# Fitting a minibinder to phosphoglycolate phosphatase

A histidine sits on a helix near the end of phosphoglycolate phosphatase from Actinomycetota, offering a ring for both packing and hydrogen bonding. A 70-residue minibinder lays its second helix across this site. All structures and binding effects here come from computation, not experiment.

Target sequence: MPDTVILDVDGTLVDSNYHHAVAWYRAFRRHDVTIPLWHLHRAIGMGGDQLVAHVSSQEVEDAHGDELRSEHSEEFDALIDEVSAFAETEQLLRGLRDQGLRLVLATSGGSRHAEHFLDLIDGRSYADDVVTSGDVEASKPAPDLIELALDRENSRDAVLVGDSVWDGQAGVRAGVPFLAVRTGGFSVDELVEAGAAYVAHDLPELLDHVRGEVSSPE

Starting binder: SEEQLRRLERAAERVEESERELREYVEEHYSDDYDDDEEERRRRRGRLNNLIYLLRWRIHLLERALEEAQ

In silico complex, binder last:
């Protein structure tokens, strides 16, 4: 079994993906760019350094990228108090810690939003470290956040837990097995194609998998 | 008990399945004639790591089933 679990935050531990999608939508609208909400929602999990070009174009990134990231942050500030943790988030964190696992929270978000979510989930009581987008040159789907987490923990045997195909791509690129949860709304087939070694329906199932307590065929 | 024996048999079948999948993947994707770029090598390594992880996990479940049958 692994000695370290690297956990995504948005869409995995806190139910924030739609709030991010709306925040991005509004930021793009300030520049008369309209990106459909469903497209933005599917891009959540990418860091803002990757997302703008992905959902629009390199031209929009070159012209407005820094403004869009700042404006997304402002728009998300207006929504962040509406975000709640998934019902089973504390159960997962406590259960993983009780297994003696090292926990690293890895988020594509900025440090201020990460601090808010840490407070919301009491994450510093459980996590051994937190890495954010400000700590790396490139965020997901680049492997940089995952590689940094591994280096800080001096880990030999880690797994990544996340809700999106962007987590899967980052994990594959970092050489870390990806354990997916369905909470981001990606299909089982999409998550497997993105490199998931296991797809849990919900957080309790993920915890059972890591504990080795699964009684049913996989 | 009969329940414990069934768990042991299922766990053993899962290990065999995972070992076969890993062996087949290695045979198919790791030949001397294969030429690819860095991104393709990373994808193959990631898939290999997933198969190794699943095999190790199923071995762990088999070990637990053996302990319970004692």
């Amino acid at each position: 079994m692994p000695d370290t679990v690297i956990l995504d935050v948005d869409g995995t531990l806190v139910d924030s993906n739609y709030h991010h999608a709306v925040a991005w939508y509004r930021a793009f609208r300030r520049h008369d760019v309209t990106i459909p909400l469903w497209h933005l929602h599917r891009a959540i999990g990418m860091g803002g350094d990757q997302l703008v070009a992905h959902v629009s174009s390199q031209e929009v990134e070159d012209a407005h990228g820094d403004e869009l990231r700042s404006e997304h942050s402002e728009e998300f500030d207006a929504l962040i108090d509406e975000v709640s943790a998934f019902a089973e988030t504390e159960q997962l964190l406590r259960g993983l810690r009780d297994q003696g696992l090292r926990l690293v929270l890895a988020t594509s978000g900025g440090s201020r939003h990460a601090e808010h979510f840490l407070d919301l989930i009491d994450g510093r009581s459980y996590a051994d470290d937190v890495v954010t987008s400000g700590d790396v040159e490139a965020s997901k789907p680049a492997p940089d956040l995952i590689e940094l987490a591994l280096d800080r923990e001096n880990s030999r045997d880690a797994v990544l837990v996340g809700d999106s195909v962007w987590d899967g791509q980052a994990g594959v690129r970092a050489g870390v097995p990806f354990l997916a949860v369905r909470t981001g709304g990606f299909s089982v087939d999409e998550l497997v194609e993105a490199g998931a070694a296991y797809v849990a329906h919900d957080l309790p199932e993920l915890l059972d998998h890591v504990r080795g307590e699964v009684s049913s065929p996989e | 008990s009969e329940e414990q024996l069934r768990r042991l048999e299922r766990a053993a079948e899962r290990v065999e399945e995972s070992e076969r999948e890993l062996r087949e993947y290695v045979e198919e994707h790791y030949s001397d004639d294969y030429d690819d770029d860095e991104e393709e090598r990373r994808r193959r390594r990631g898939r290999l790591n997933n198969l190794i992880y699943l095999l190790r996990w199923r071995i762990h479940l088999l070990e637990r089933a053996l302990e319970e049958a004692q």

Each step mutates the reference, the best binder so far, and is compared with it. Met1 and residues numbered above 100 belong to the target, and the rest to the binder.

## Around the target's His209

What happens with p.Arg42Leu, p.Asn49Pro, p.Trp57Arg and p.Leu61Glu? Arg42 rests on the target's Arg173, Asn49 hydrogen-bonds to the Gly175 backbone, and Leu61 touches Gly212. Trp57 lies against Met1, Tyr198 and His209, bonding to the histidine's backbone.

The set is predicted to be neutral, so the reference stays. The binder shifts, with Pro49 against Gly175 and Pro177, while Leu42 and Glu61 only graze the target. Arg57 bonds to His209 and the Glu213 backbone, perhaps offsetting lost packing.

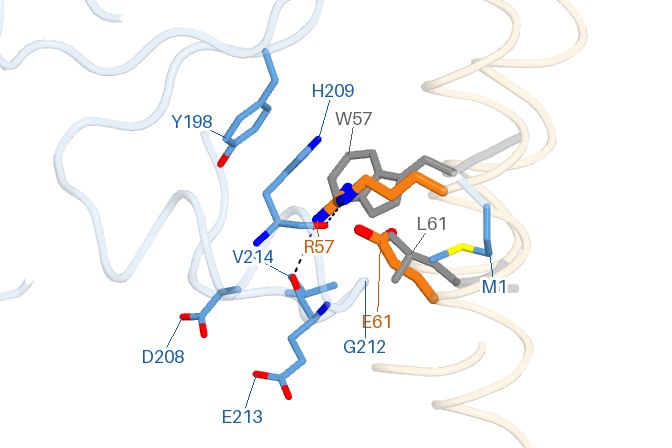
p.Trp57Arg and p.Leu61Glu near His209 and Gly212, with old side chains gray, new ones orange and target residues blue. In every panel, a dashed line is a polar contact in that particular model; the discussion ignores those that don't recur across predictions.

How do p.Arg10Lys, p.Arg43Gln, p.Gly46Arg and p.Leu61Ala fare? Arg10 has no steady partner, Arg43 sits near the like-charged Arg173, Gly46 brushes Val172, and Leu61 meets Gly212.

Predicted binding is weaker, and the variant cannot be placed reliably. An arginine may crowd the space that Gly46 leaves open, or alanine may be too short to reach Gly212.

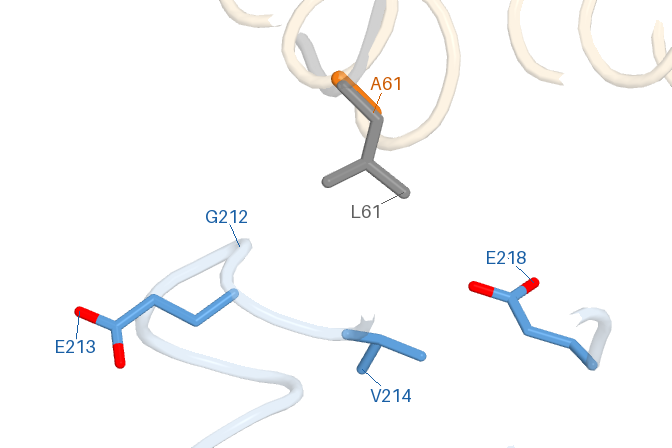
p.Leu61Ala, laid onto the reference pose, beside Gly212 and Val214.

What do methionines do, in p.Tyr53Met and p.Trp57Met? Tyr53 covers the target's Val159, Pro177, Leu179 and His209, and both aromatic residues hydrogen-bond to that histidine.

The variant is less likely to bind, by the model, and has no dependable pose. Methionine is hydrophobic, but it probably cannot replace a flat ring carrying a hydrogen-bond donor.

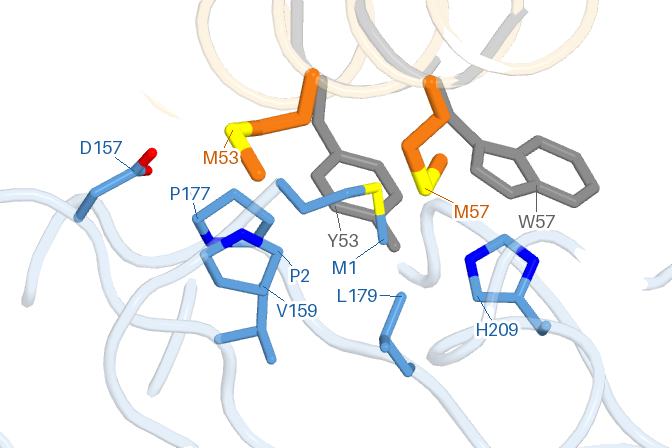
p.Tyr53Met and p.Trp57Met, laid onto the reference pose, near Met1, Pro177 and His209.

## The charged flanks and the helix between them

What follows from p.Glu39Asn and p.Arg56Ile? Glu39 forms a salt bridge with the target's Arg173, and Arg56 forms one with Asp157.

The pair is predicted to impair binding, leaving the binder's position uncertain. Neither replacement is charged, so lost ion pairing is a likely cause.

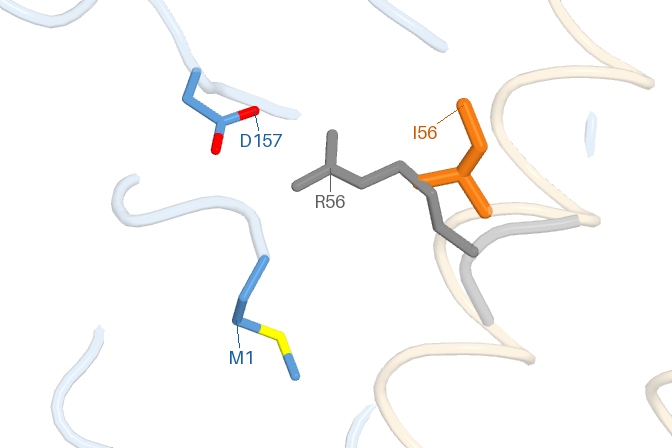
p.Arg56Ile beside Met1 and Asp157.

Next, what about p.Arg14Lys with p.Trp57Tyr? Arg14 skims the target's tail at Pro217 and Glu218, while Trp57 sits among Met1, Tyr198 and His209.

This design is expected to be a stronger binder and becomes the reference. Tyr57 keeps the backbone bond to His209 and packs against Met1, His209 and Gly212, although Tyr53 stops packing on the histidine. Lys14 has no steady contact, so the smaller ring's fit is the likelier explanation.

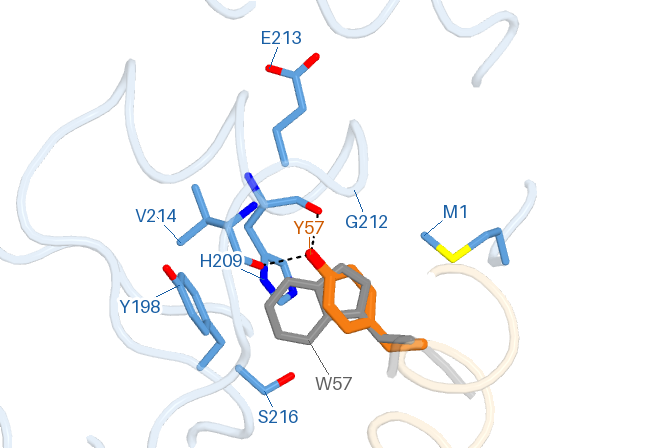
p.Trp57Tyr among Met1, Tyr198, His209 and Gly212.

Where do p.Glu39Arg, p.Arg42Gln and p.Tyr57Leu lead? Glu39 pairs with Arg173, Arg42 now only brushes Pro143, Val172 and Arg173, and Tyr57 bonds to the His209 backbone.

They are predicted to be deleterious. Gln42 settles on Val172, but Arg39 finds no partner, and Leu57 touches Met1 and His209 without a hydrogen bond. Either lost polar contact could account for the result.

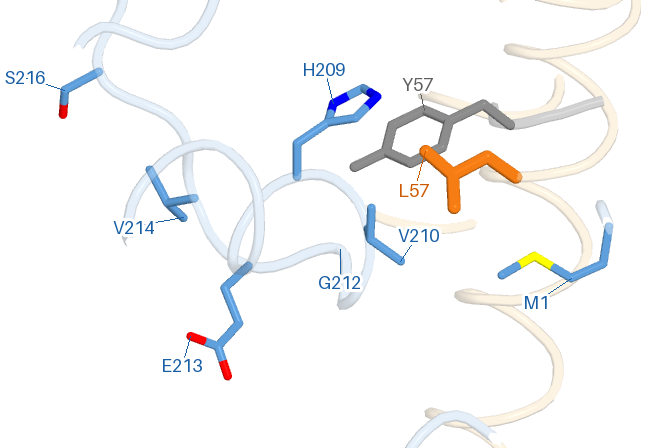
p.Tyr57Leu near Met1, His209 and Gly212.

What comes of p.Arg43Ile, p.Leu51His and p.His60Glu? Arg43 grazes the target's Val172, Leu51 has no lasting contact, and His60 leans on Met1.

Predicted binding is stronger, and all three mutations are carried forward. Ile43 packs against Val172, Glu60 stays on Met1, and His51 remains unengaged. The binder's Arg47 now reaches Val172 and the Glu193 backbone, though Arg56 loses its bridge to Asp157. Isoleucine plausibly suits a valine neighbor and removes a positive charge near Arg173.

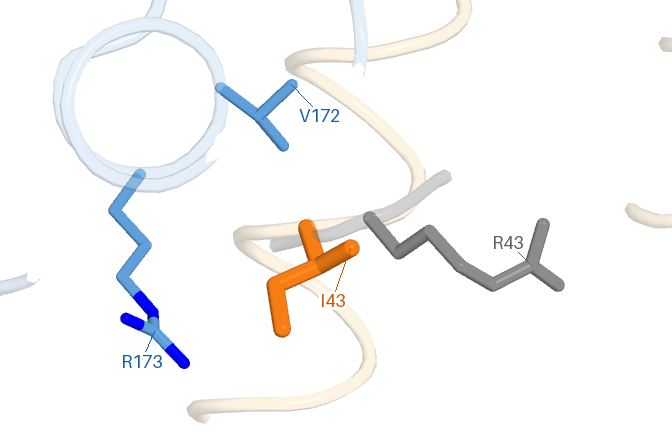
p.Arg43Ile beside Val172 and Arg173.

How does the binder take p.Glu39Asp, p.Arg41Glu, p.Tyr57Phe and p.Leu61Gly? Glu39 bridges to Arg173, Arg41 has no steady partner, Tyr57 bonds to His209, and Leu61 rests on Gly212.

The result is expected to be a weaker binder. Asp39 preserves the bridge and Ile43 gains contact with Arg173, while Glu41 and Gly61 make no steady contacts. Phe57 packs against His209 and Gly212 but cannot hydrogen-bond. The missing hydroxyl may matter, as may a helix-loosening glycine.

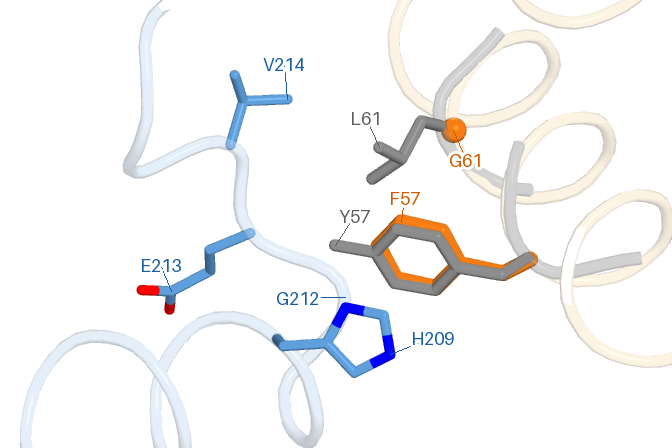
p.Tyr57Phe and p.Leu61Gly near His209, Gly212 and Val214.

## The target's Ala197 and Gly175 loops, and the patch beside them

What is the effect of p.Asp36Gly, p.Asn50Gly and p.Leu54Arg? Asp36, in the binder's loop, has no steady target contact. Asn50 bonds to the Gly195 backbone and touches Ala197, which Leu54 hardly reaches.

By the model, this variant is more likely to bind, and it takes over as the reference. Gly36 remains unengaged and Gly50 only skims Ala197, but Arg54 now lies against that alanine. Arginine's longer reach may outweigh the bond lost at position 50.

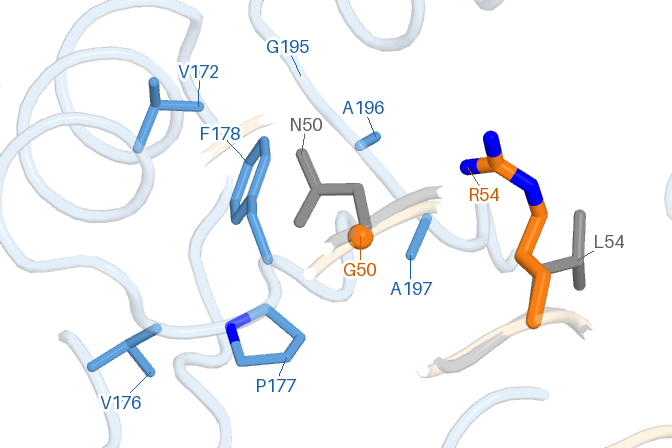
p.Asn50Gly and p.Leu54Arg near Pro177, Gly195 and Ala197.

What about p.Glu39Arg together with p.Tyr53Phe? Glu39 pairs with Arg173, and Tyr53 spans Val159, Pro177, Leu179, Ala197 and His209, hydrogen-bonding to the histidine.

Predicted binding is far weaker, with no trustworthy pose. Arg39 would face a like charge and Phe53 lacks the hydroxyl, but this step cannot separate the two effects.

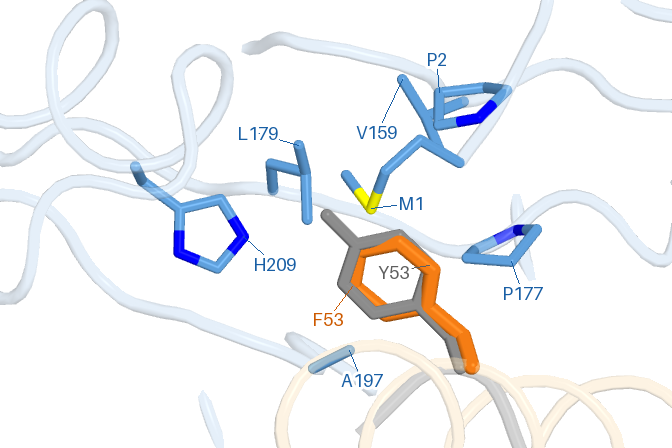
p.Tyr53Phe, laid onto the reference pose, among Val159, Pro177, Leu179 and His209.

How does p.Tyr53Met fare alongside p.Glu60Trp? Tyr53 occupies the same hydrophobic patch, while Glu60 rests on the target's Met1 and bonds to its backbone.

These mutations are predicted to be strongly deleterious, and no clear binding mode emerges. Methionine gives up the ring and hydroxyl, and tryptophan probably cannot reproduce glutamate's bond at the start of the target chain.

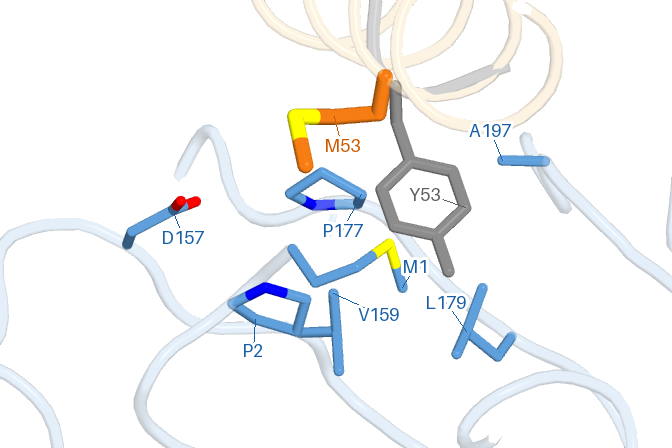
p.Tyr53Met, laid onto the reference pose, near Val159, Pro177 and Leu179.

What do p.Arg10Glu, p.Asp32Glu, p.Asn49Leu and p.Arg58Asn bring? Of the old residues, only Asn49 engages the target steadily, through a bond to the Gly175 backbone.

The set is predicted to improve binding and joins the reference. Leu49 packs against Gly175, while the other new residues stay unengaged. Arg56 regains Asp157, and Tyr57 picks up Gly212 and the His209 backbone again. Leucine favors helices and may help seat this one, though the contacts do not show what the other mutations contribute.

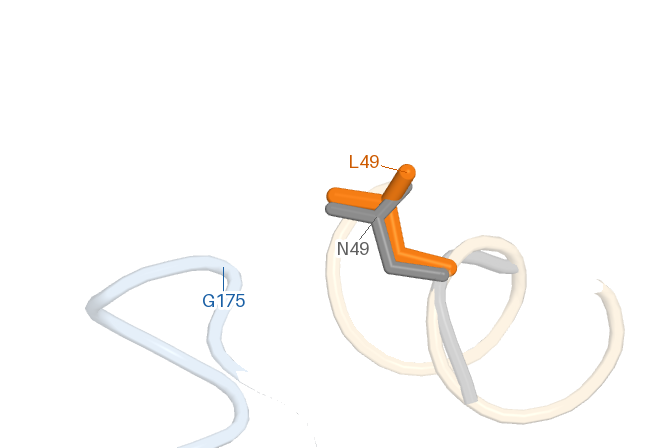
p.Asn49Leu beside Gly175.

## Along the binder's second helix

What happens under p.Ile43Ala, p.Tyr53Asn, p.Tyr57Phe and p.Arg64Ala? Ile43 touches Val172, both tyrosines bond to His209, and Arg64 bonds to the backbone of Arg211 and Gly212.

The variant is much less likely to bind, by the model, and its placement is unreliable. Packing and hydrogen bonds are probably lost all along the helix, so no single mutation can be blamed.

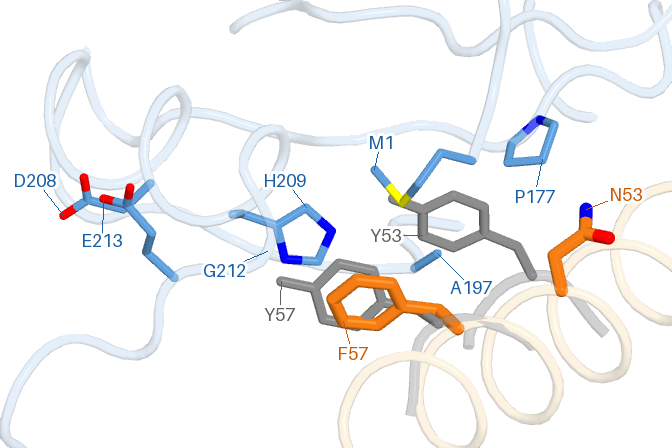
p.Tyr53Asn and p.Tyr57Phe, laid onto the reference pose, near Pro177, Ala197 and His209.

And p.Arg42Met, p.Tyr53Ser and p.Glu60Ala? Arg42 now forms a salt bridge with the target's Glu147 and bonds to the Arg173 backbone. Tyr53 covers its patch, and Glu60 holds Met1.

A far weaker binder is expected, with no well-defined pose. Serine has a hydroxyl but is probably too short to cover the patch and reach His209. The other replacements drop their polar groups entirely.

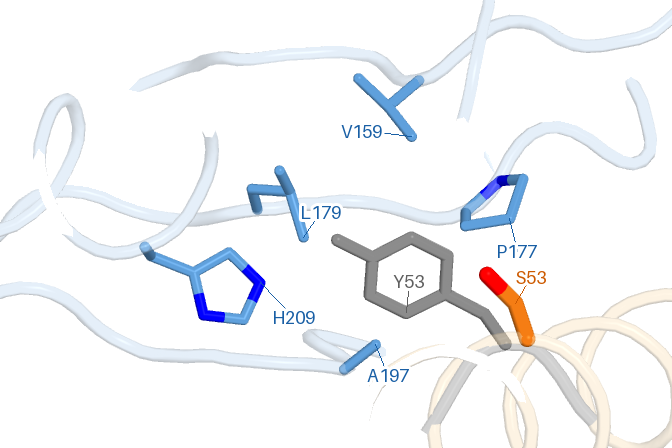
p.Tyr53Ser, laid onto the reference pose, near Val159, Pro177, Leu179 and His209.

How do p.Glu39Arg, p.Arg45Ala and p.Glu60Ile play out? Glu39 bridges to Arg173, Arg45 just grazes Gly175, and Glu60 bonds to the Met1 backbone.

They are predicted to impair binding severely, and the model cannot settle on a pose. The reversed charge and isoleucine's inability to hydrogen-bond are both plausible causes.

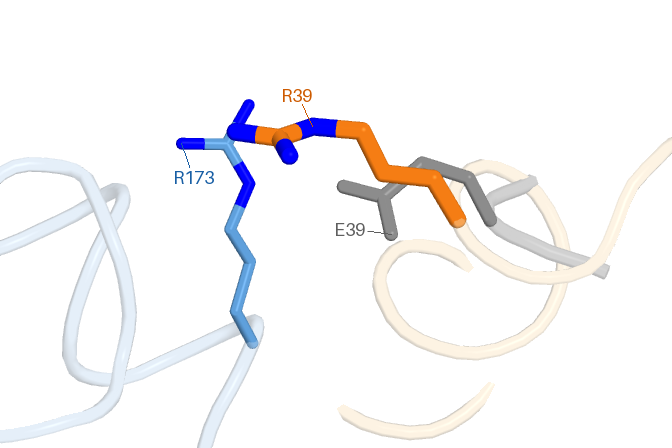
p.Glu39Arg, laid onto the reference pose, beside Arg173.

What of p.Lys14Glu, p.Arg54Leu and p.Tyr57Leu? Lys14 brushes Val214. Arg54 rests on Ala197 and now bonds to its backbone, while Tyr57 bonds to both the side chain and backbone of His209.

Predicted binding is much weaker, and the complex is uncertain. Leucine side chains cannot donate hydrogen bonds, which probably costs the binder its hold on Ala197 and His209.

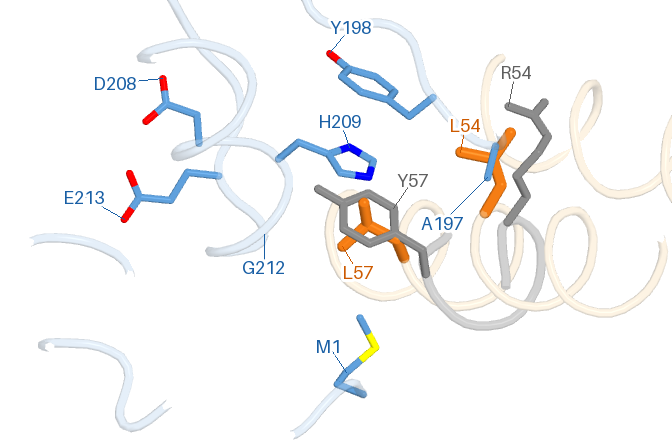
p.Arg54Leu and p.Tyr57Leu near Met1, Ala197 and His209.

What results from p.Glu39Arg, p.Arg45Lys and p.Gly50Ala? Glu39 pairs with Arg173, while Arg45 and Gly50 lightly touch Gly175 and Ala197, respectively.

This combination is predicted to be highly deleterious and yields no convincing pose. Charge reversal is the leading suspect because the other mutations are conservative, although even alanine might crowd Ala197.

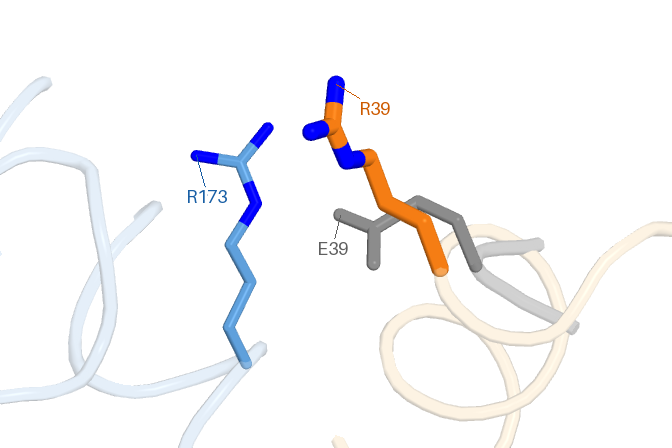
p.Glu39Arg, laid onto the reference pose, next to Arg173.

Where do p.Glu39Asn, p.Arg47Lys and p.Arg54Ser leave the design? Glu39 bridges to Arg173, Arg47 lies on Val172 and bonds to the Glu193 backbone, and Arg54 holds Ala197.

It is far less likely to bind, by the model, with no reliable placement. Asparagine removes a charge, lysine offers fewer ways to hydrogen-bond than arginine, and serine probably falls short of Ala197.

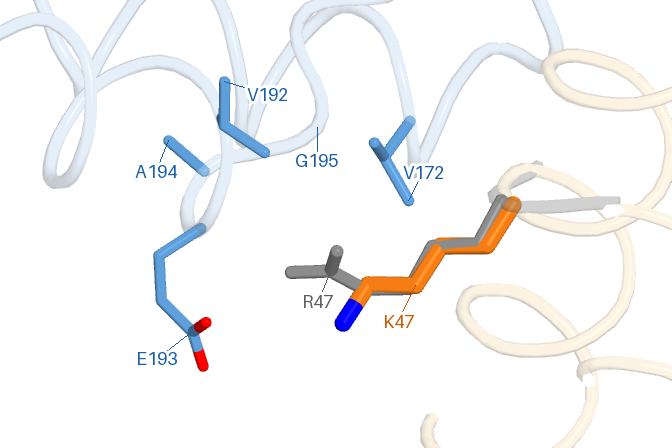
p.Arg47Lys, laid onto the reference pose, near Val172 and Glu193.

## The whole interface

The best design is the reference that acquired Leu49. Its predicted binding is far stronger than the starting binder's, and its interface is modelled with confidence.

Final binder: SEEQLRRLEEAAEKVEESERELREYVEEHYSEDYDGDEEERRIRRGRLLGHIYRLRYNIELLERALEEAQ

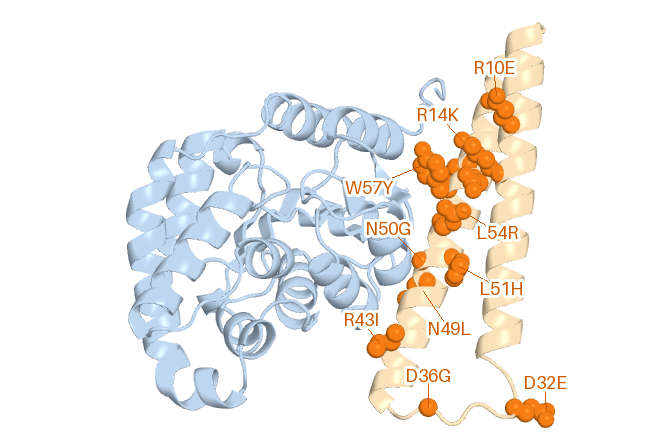
The final complex, with the target pale blue, the binder pale orange and side chains that differ from the start as orange spheres.

Mutations always came in groups, so each position's role is an inference. At the center, the predictions favor two tyrosines on the binder. Tyr53 covers the target's Val159, Pro177, Leu179 and Ala197, Tyr57 packs against Met1 and Gly212, and both hydrogen-bond to His209.

Toward one end, they favor Glu39 opposite Arg173 and Arg42 opposite Glu147, with hydrophobic Ile43 on Val172 and Leu49 on Gly175. Toward the other, Arg56 pairs with Asp157, and Leu61 covers Gly212 and Val214. The target's exposed backbone appears to suit long polar side chains: Arg47 at Glu193, Arg54 at Ala197, Glu60 at Met1, and Arg64 at Arg211 and Gly212.

The predictions argue against replacing Tyr53, putting a side chain with no hydrogen-bond donor at 57, removing or reversing the charge at 39, shrinking Leu61, or placing nonpolar residues at 54 and 60.